The starting design is an antibody Fv that sits against the cysteine-rich loops and a neighbouring helical stretch of a rubredoxin from Dyella. Every structure here is a model, and every verdict on binding comes from computation, not measurement.

Target: MTPACADGVLCTCCGRLYEASKGCPSIGIPAGTPWEDIPMNWRCPDCGAGRSSFESVEVIYQKAYCVLAEF

Starting design: VH: QVHLVQSGSELKKPGASVKVSCKASGYLSTDSAMKWVRQAPGQGLEWMGWIFIKYAVPAYAQGFTGRFVFSLDTSVDTAFLEISSLKTEDTGIYYCATLVEVEVPGSPGKKEKVEVWGRGTLVTVSS VL: QSVLTQPPSASGTPGQSVNISCSGSSSNIGSQPVYWYQQLPGTAPKLLIYRDNERPSGVPDRFSGSKSDTSASLAISGLRSEDEADYYCATTDSSDYSQLFGGGTKLTVL

In silico complex, binder last:
């Protein structure tokens, strides 16, 4: 079961999930802010990795399933 | 506050299987991942991979894509590591670790994440 | 492909300072956050430093981290006998999302 409706992105450095519905208000990103609207200088609140270290839940999910299924 | 309680030591023969549990005493943060780390006797730390908690999706480090399975039972806030077809080189201590939210002392309503580790599970594989 | 290289051992006397180095590459230390862990004998690792140079609550300020180009360093000032432990640097490889640990440094306090 692929969570096709998941719009989250994951920090590939620490596993932090960003969801637009929650935003990141403690550092000035209001709830409802789409990922594409996040400032380019924004960093993961947990580990400090830049935006380029985040990857969509769907891509992460596909890689995990493909690795196990390719045999 | 939040602790990761791992299951007890295991003594196994080559070819057997083992399942290590890692239970949170509170609840797991769904915006975090659970990491698994191996340490062979007298050796350093080796990252095995992680499982993303909200979606229960595992990702494995290279070298751990075969006999190793991460899983999660959120109804009891427990992560599992299963190792099949055990080999003597699988002997070591297996740790789980995750980020948990705690309140910042002296700042009501403010929270921070801290990284907590289980105490480790010794798995000994010996003929 | 990428490896984090630490000296296998370090030593110091109580009250002095020691630095533990960690060498990497542009795909890891040069572009990703660096962590440091302390592992006391017989215990699980404990996070000392994250975000290159930040300390979690409860970690004394005599532990400090720094990073320049593709290398990181853990500095421990005012050495105490309880600092005798193994120390690991860690970071992420930007190419495959894996985490890397350095080989570890055994610190002896004489």
């Amino acid at each position: 079961m692929t969570p096709a409706c998941a719009d989250g992105v994951l920090c590939t450095c620490c596993g932090r999930l960003y969801e637009a519905s929650k935003g990141c208000p403690s550092i000035g990103i209001p709830a409802g802010t789409p990922w594409e609207d996040i400032p380019m200088n924004w960093r993961c609140p947990d580990c400090g990795a830049g935006r380029s270290s985040f990857e969509s839940v769907e891509v992460i999910y596909q890689k995990a399933y493909c690795v196990l299924a390719e045999f | 506050q939040v602790h990761l309680v791992q299951s007890g030591s295991e003594l196994k023969k080559p070819g057997a299987s083992v399942k290590v549990s890692c239970k949170a005493s509170g609840y797991l943060s769904t915006d975090s991942a659970m990491k698994w780390v191996r340490q062979a006797p007298g050796q350093g730390l080796e990252w095995m991979g992680w499982i993303f908690i909200k979606y229960a999706v595992p990702a494995y480090a290279q070298g751990f894509t075969g006999r190793f399975v991460f899983s999660l039972d959120t109804s009891v806030d427990t992560a599992f590591l299963e190792i099949s077809s055990l080999k003597t080189e699988d002997t070591g201590i297996y740790y789980c670790a995750t980020l948990v939210e705690v309140e910042v002392p002296g700042s009501p309503g403010k929270k921070e994440k801290v990284e907590v580790w289980g105490r480790g599970t010794l798995v000994t594989v010996s003929s | 492909q990428s490896v984090l290289t630490q000296p296998p051992s370090a030593s110091g006397t109580p009250g002095q300072s020691v630095n533990i180095s960690c060498s990497g590459s542009s795909s890891n230390i040069g572009s990703q956050p660096v962590y440091w862990y302390q592992q006391l004998p017989g215990t699980a690792p404990k996070l000392l430093i994250y975000r290159d140079n930040e300390r979690p609550s409860g970690v004394p300020d005599r532990f400090s981290g720094s990073k320049s180009d593709t290398s990181a360093s853990l500095a421990i000032s005012g050495l105490r006998s309880e600092d005798e432990a193994d120390y690991y640097c860690a970071t992420t490889d930007s190419s495959d999302y894996s985490q890397l640990f350095g080989g570890g440094t055994k610190l002896t306090v004489l």

Numbering runs sequentially along each chain. Binder residues carry VH or VL, and all others belong to the target.

VH W50 covers the T12 to G15 loop, VH F52 rests on L10, G15 and I60, and VH Y55 lies against P3, A6, L17 and V57. Salt bridges join VH D31 to R16, VH K54 to E19 and VH K113 to D46. VL P33 and VL R51 hold the loop around C47, while CDR-L3 meets T12, C13 and E55. This is the first working design, and each mutant is compared with the working design of the moment.

Predicted binding, given VH F52->V and VL P33->W, drops. The mutant cannot be placed confidently, so its contacts are unknown. Valine may fall short of the hydrophobic patch at L10 and I60, or tryptophan may crowd C47 and A49, where the compact proline sits.

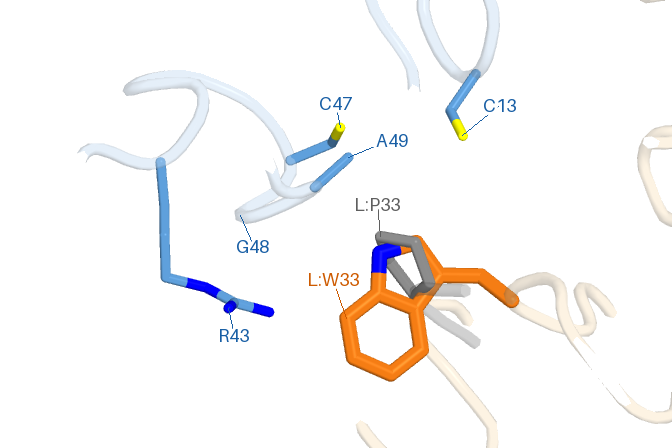
VL P33->W beside target C47, G48 and A49, with the old side chain gray, the new one orange and the target blue. Throughout, dashed lines are the polar contacts of just the one model drawn; the text follows the consensus of the predictions, so the two can differ.

Engineered into the working design, VH D31->V, VH S32->L and VL R51->I greatly loosen modelled binding. No reliable pose emerges. The new hydrophobic side chains can reproduce neither the VH D31 salt bridge to R16 nor the VL R51 hydrogen bond to the P45 backbone, and VH S32 only grazed G15. The separate costs are unknown.

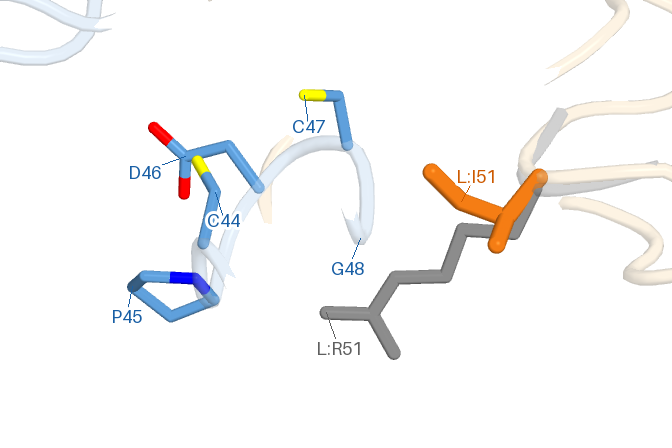
VL R51->I near target P45, C47 and G48, with the mutant laid onto the earlier pose.

For VH W50->E, VL P33->W and VL R51->H, the prediction is that binding worsens sharply. The model finds no convincing placement. Glutamate puts a charge where tryptophan covered T12 to G15, and both VL residues gripping the C47 loop change at once, so both loops may be disturbed.

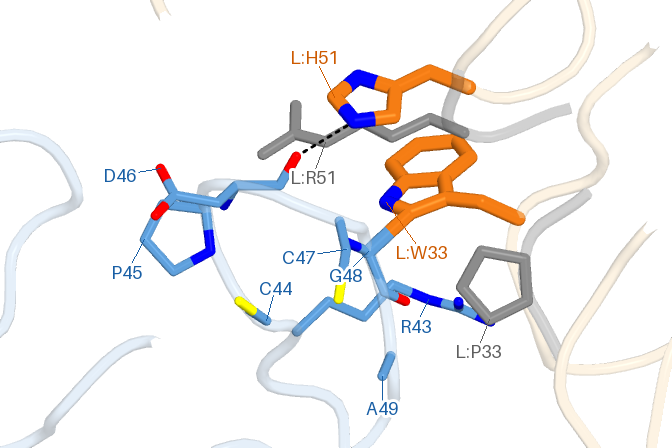
VL P33->W and VL R51->H beside target R43 to A49.

Computed binding falls steeply with VH W50->S, VH F52->R and VH L99->Y. Again the pose is unresolved. Both aromatic rings over G15 give way to polar side chains, and the leucine against D46 becomes bulkier. An arginine seems ill suited to L10 and I60, though this mutant does not isolate it.

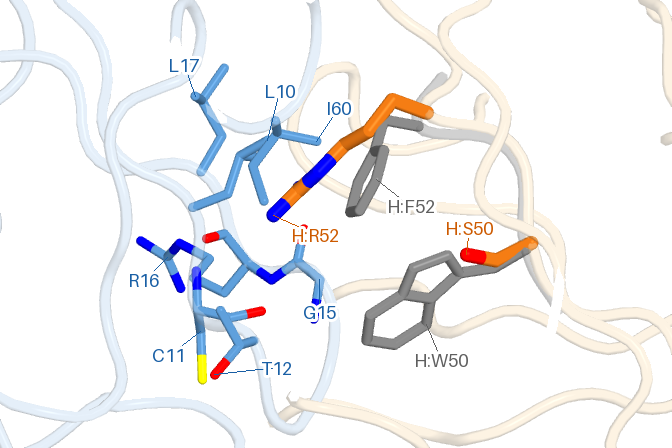
VH W50->S and VH F52->R near target L10, T12, G15 and I60, with the mutant laid onto the earlier pose.

Introducing VH Y55->L and VL T92->N roughly preserves predicted binding. Leucine keeps V57 and picks up C5 while giving up P3, A6 and L17, and asparagine touches C13 as threonine did. VH D31 also ends up near the like-charged D46. Both positions appear to have some latitude, but neither replacement is kept.

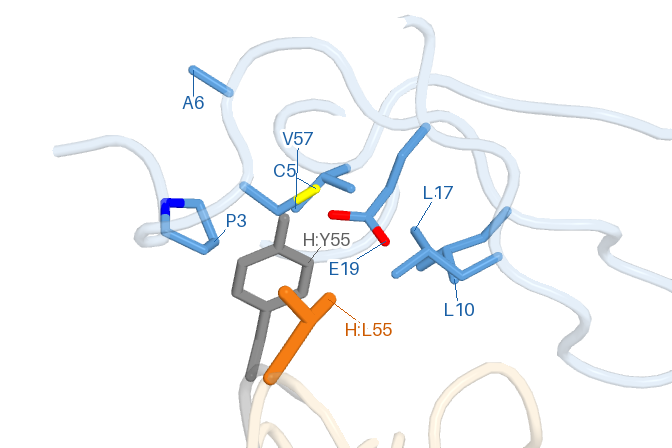
VH Y55->L among target P3, C5, A6, L17 and V57.

With VH P58->F, VH L99->V and VL Y35->R, modelled binding worsens greatly. There is no dependable pose to inspect. VH P58 only brushed A64, and VL Y35 only brushed C13, C14 and C47, so their contacts explain little. The shorter valine may lose the leucine's packing on D46.

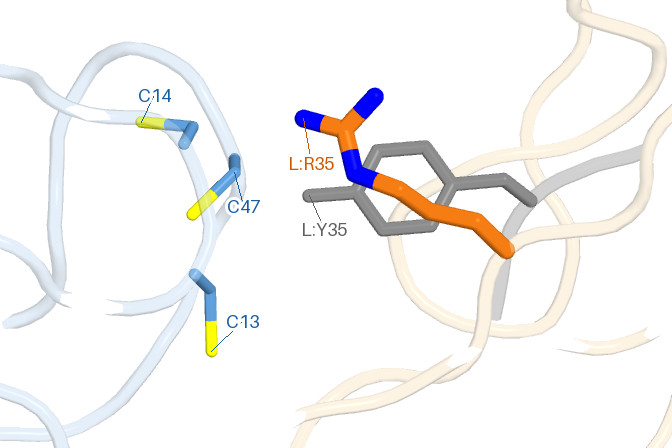
VL Y35->R beside target C13, C14 and C47.

Expected binding, given VL R51->V and VL T92->Y, drops a long way. The complex is not confidently modelled. Valine cannot hydrogen-bond to the P45 backbone, and tyrosine may be too large against C13. Each mutant lacking VL R51 has fared badly, which suggests the arginine matters, although it never changes alone.

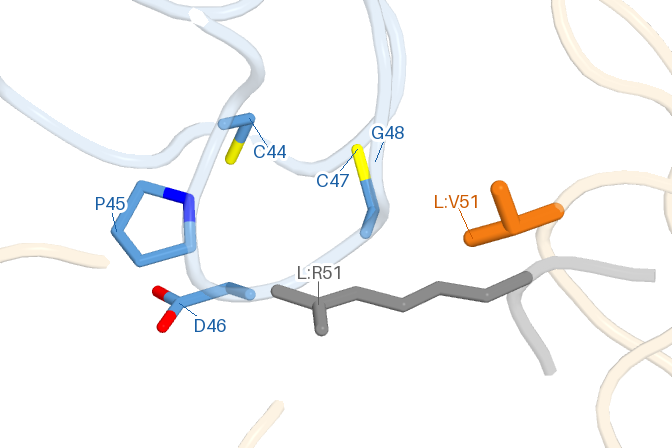
VL R51->V beside target P45, C47 and G48.

On its own, VL Y97->H tightens predicted binding. Tyrosine lay against T12 and E55. Histidine lets go of E55, stays on T12 and adds a hydrogen bond to it. The smaller ring, whose nitrogens can donate or accept such bonds, seems to suit this polar spot. This mutant becomes the working design.

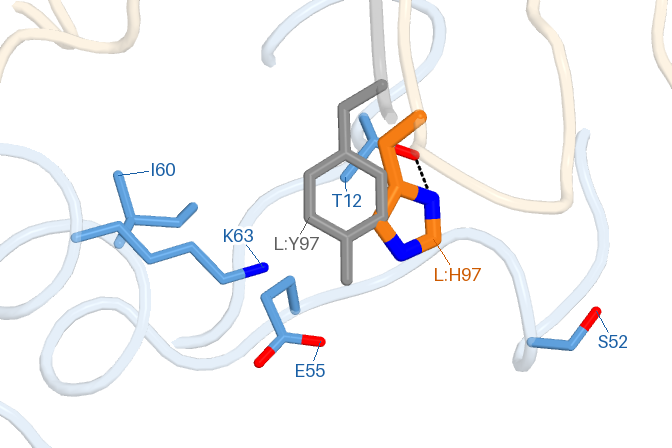
VL Y97->H near target T12, S52 and E55.

In the case of VL Q99->V, computed binding holds about level. Glutamine hydrogen-bonds to the backbone of T12 and C13, whereas valine makes no lasting contact with the target. Those bonds apparently add little net benefit, perhaps because water serves the backbone about as well. The glutamine stays.

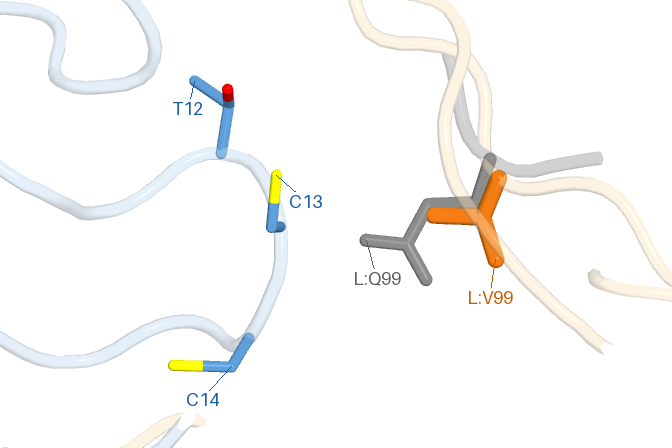
VL Q99->V beside target T12, C13 and C14.

Predicted binding rises with VH W50->V and VH V57->I. VH V50 only skims T12, giving up the tryptophan's broad coverage. VH I57 keeps I60 and Y61 and extends to P3 and Y65. Elsewhere, VH S32 gains a hydrogen bond to the C14 backbone, VH K54 loses its salt bridge to E19, and VH D31 nears D46. Fuller hydrophobic packing on the helix may help, as may a resettling once the large ring is gone. Both replacements enter the working design.

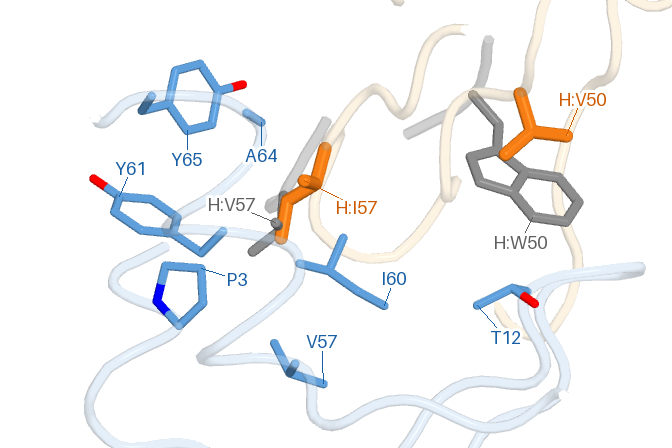
VH V57->I and VH W50->V with target P3, T12, I60, Y61 and Y65.

Built into this design, VH A33->L severely loosens modelled binding. Alanine nestles against C14 and shares a backbone-to-backbone hydrogen bond with it. The mutant adopts a different pose, with the leucine on A64, V67 and L68. The larger side chain probably does not fit at C14 with its present neighbours.

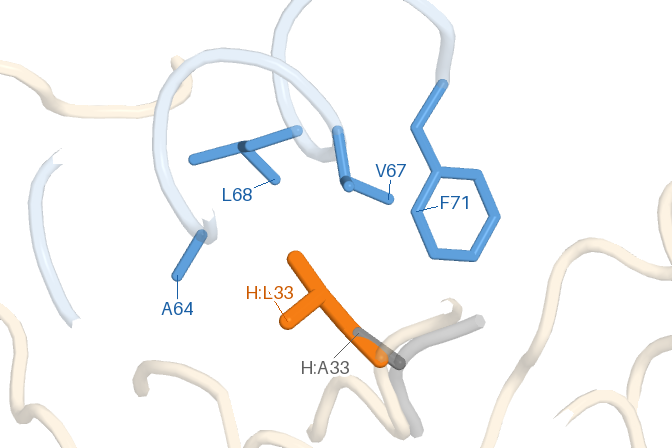
VH A33->L near target A64, V67 and L68, with the old binder laid onto the new pose.

For VH A33->R, predicted binding worsens greatly. No trustworthy pose is found. A long, charged side chain is presumably hard to house in the close fit against C14, where it has no obvious partner.

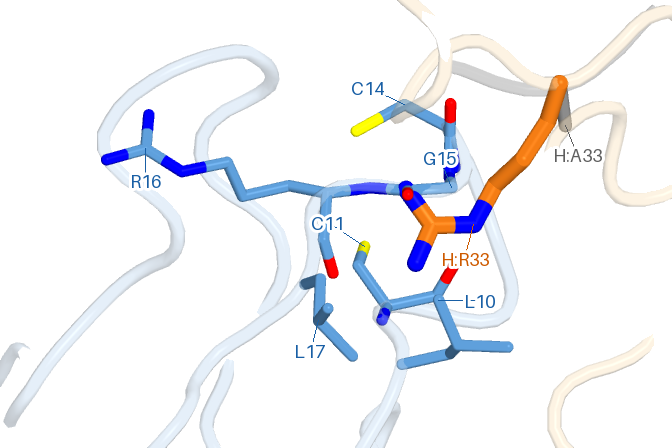
VH A33->R near target C14, G15 and R16, with the mutant laid onto the earlier pose.

Computed binding, given the reversal VL H97->Y, drops. Both rings lie against T12 and S53, but only histidine hydrogen-bonds to the S52 backbone, its partner in the current pose. Histidine thus wins in both directions, each time with a hydrogen bond that tyrosine lacks, which is the likely reason.

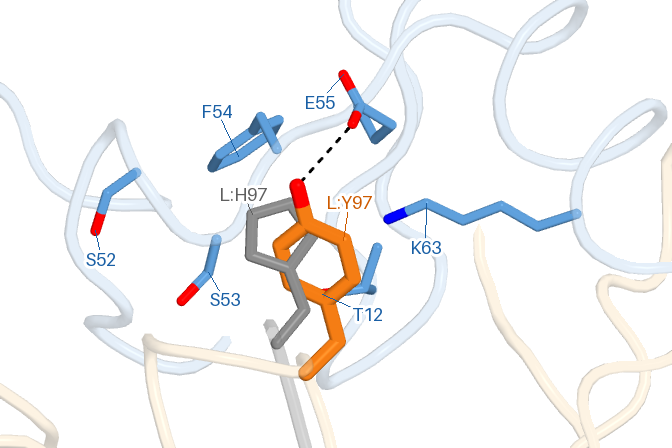
VL H97->Y beside target T12, S52 and S53.

Made alone, VH L99->V loosens predicted binding by a wide margin. Leucine now rests on both C14 and D46, and with valine the pose becomes uncertain. The position seems to need enough reach to meet the target between its cysteine loops. This replacement may also account for much of the earlier loss in which it took part.

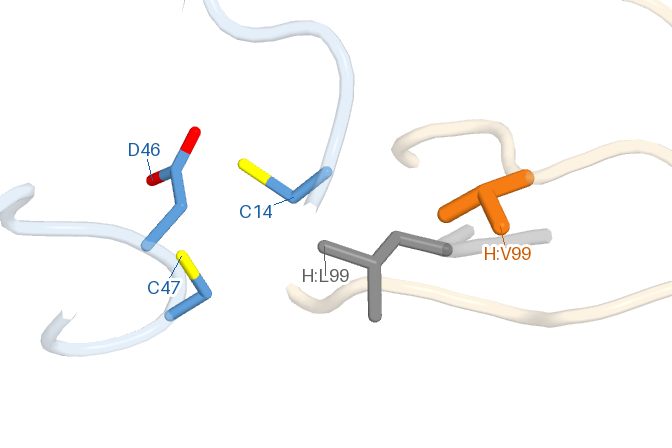
VH L99->V near target C14, D46 and C47, in close-up.

With VH S32->N, VH A33->L and VH L99->F together, modelled binding improves. VH N32 makes a backbone-to-backbone hydrogen bond with G15, replacing the serine's bond to C14. VH L33 lies on C14 and G15, without the alanine's backbone bond, and VH F99 keeps C14 but leaves D46. VL S31 gains a hydrogen bond to R43, and VL S94 meets S52. The gain comes although VH D31 loses its hold on R16 and L17 and VH E101 approaches the like-charged D46. The leucine that displaced the binder on its own now fits, possibly because its changed neighbours reseat the loop. All three replacements are kept.

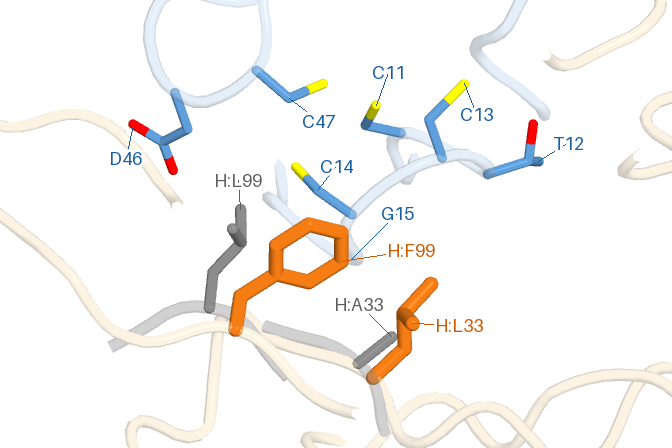
VH A33->L and VH L99->F with target C14, G15 and D46.

This mutant is the best design overall, predicted to bind far better than the start, with moderate confidence in its interface. It carries VH S32->N, VH A33->L, VH W50->V, VH V57->I, VH L99->F and VL Y97->H.

Final design: VH: QVHLVQSGSELKKPGASVKVSCKASGYLSTDNLMKWVRQAPGQGLEWMGVIFIKYAIPAYAQGFTGRFVFSLDTSVDTAFLEISSLKTEDTGIYYCATFVEVEVPGSPGKKEKVEVWGRGTLVTVSS VL: QSVLTQPPSASGTPGQSVNISCSGSSSNIGSQPVYWYQQLPGTAPKLLIYRDNERPSGVPDRFSGSKSDTSASLAISGLRSEDEADYYCATTDSSDHSQLFGGGTKLTVL

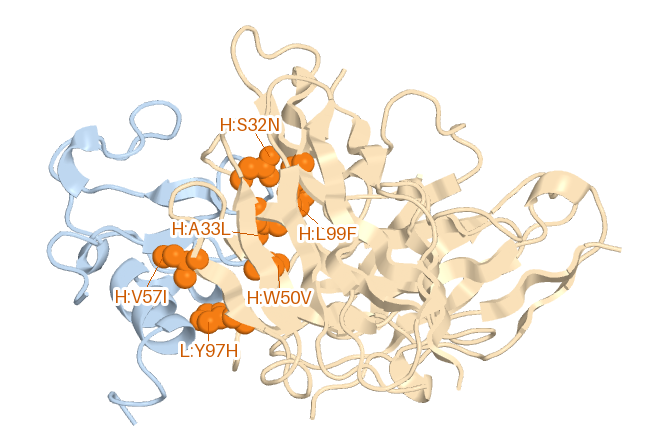
The whole final complex, with the target pale blue, the binder pale orange and the side chains that differ from the start as orange spheres.

The predictions favor a close hydrophobic fit around target C14 and G15, supplied by VH L33 and VH F99 alongside the backbone bond from VH N32. The nonpolar surface of L10, I60, Y61 and Y65 suits an aromatic at VH 52 and an aliphatic residue such as isoleucine at VH 57, while VH 50 need not be large. The polar edge at T12, S52 and S53 prefers histidine to tyrosine at VL 97. At the other cysteine loop, the best design retains VH K113 for its salt bridge to D46, with compact VL P33 and VL R51 packing on C47 to A49, though none is tested alone. VH 55 and VL 99 look more forgiving, and the salt bridges to R16 and E19 appear dispensable. The models argue against valine at VH 99, arginine at VH 33, and enlarging VH 33 without adjusting its neighbours.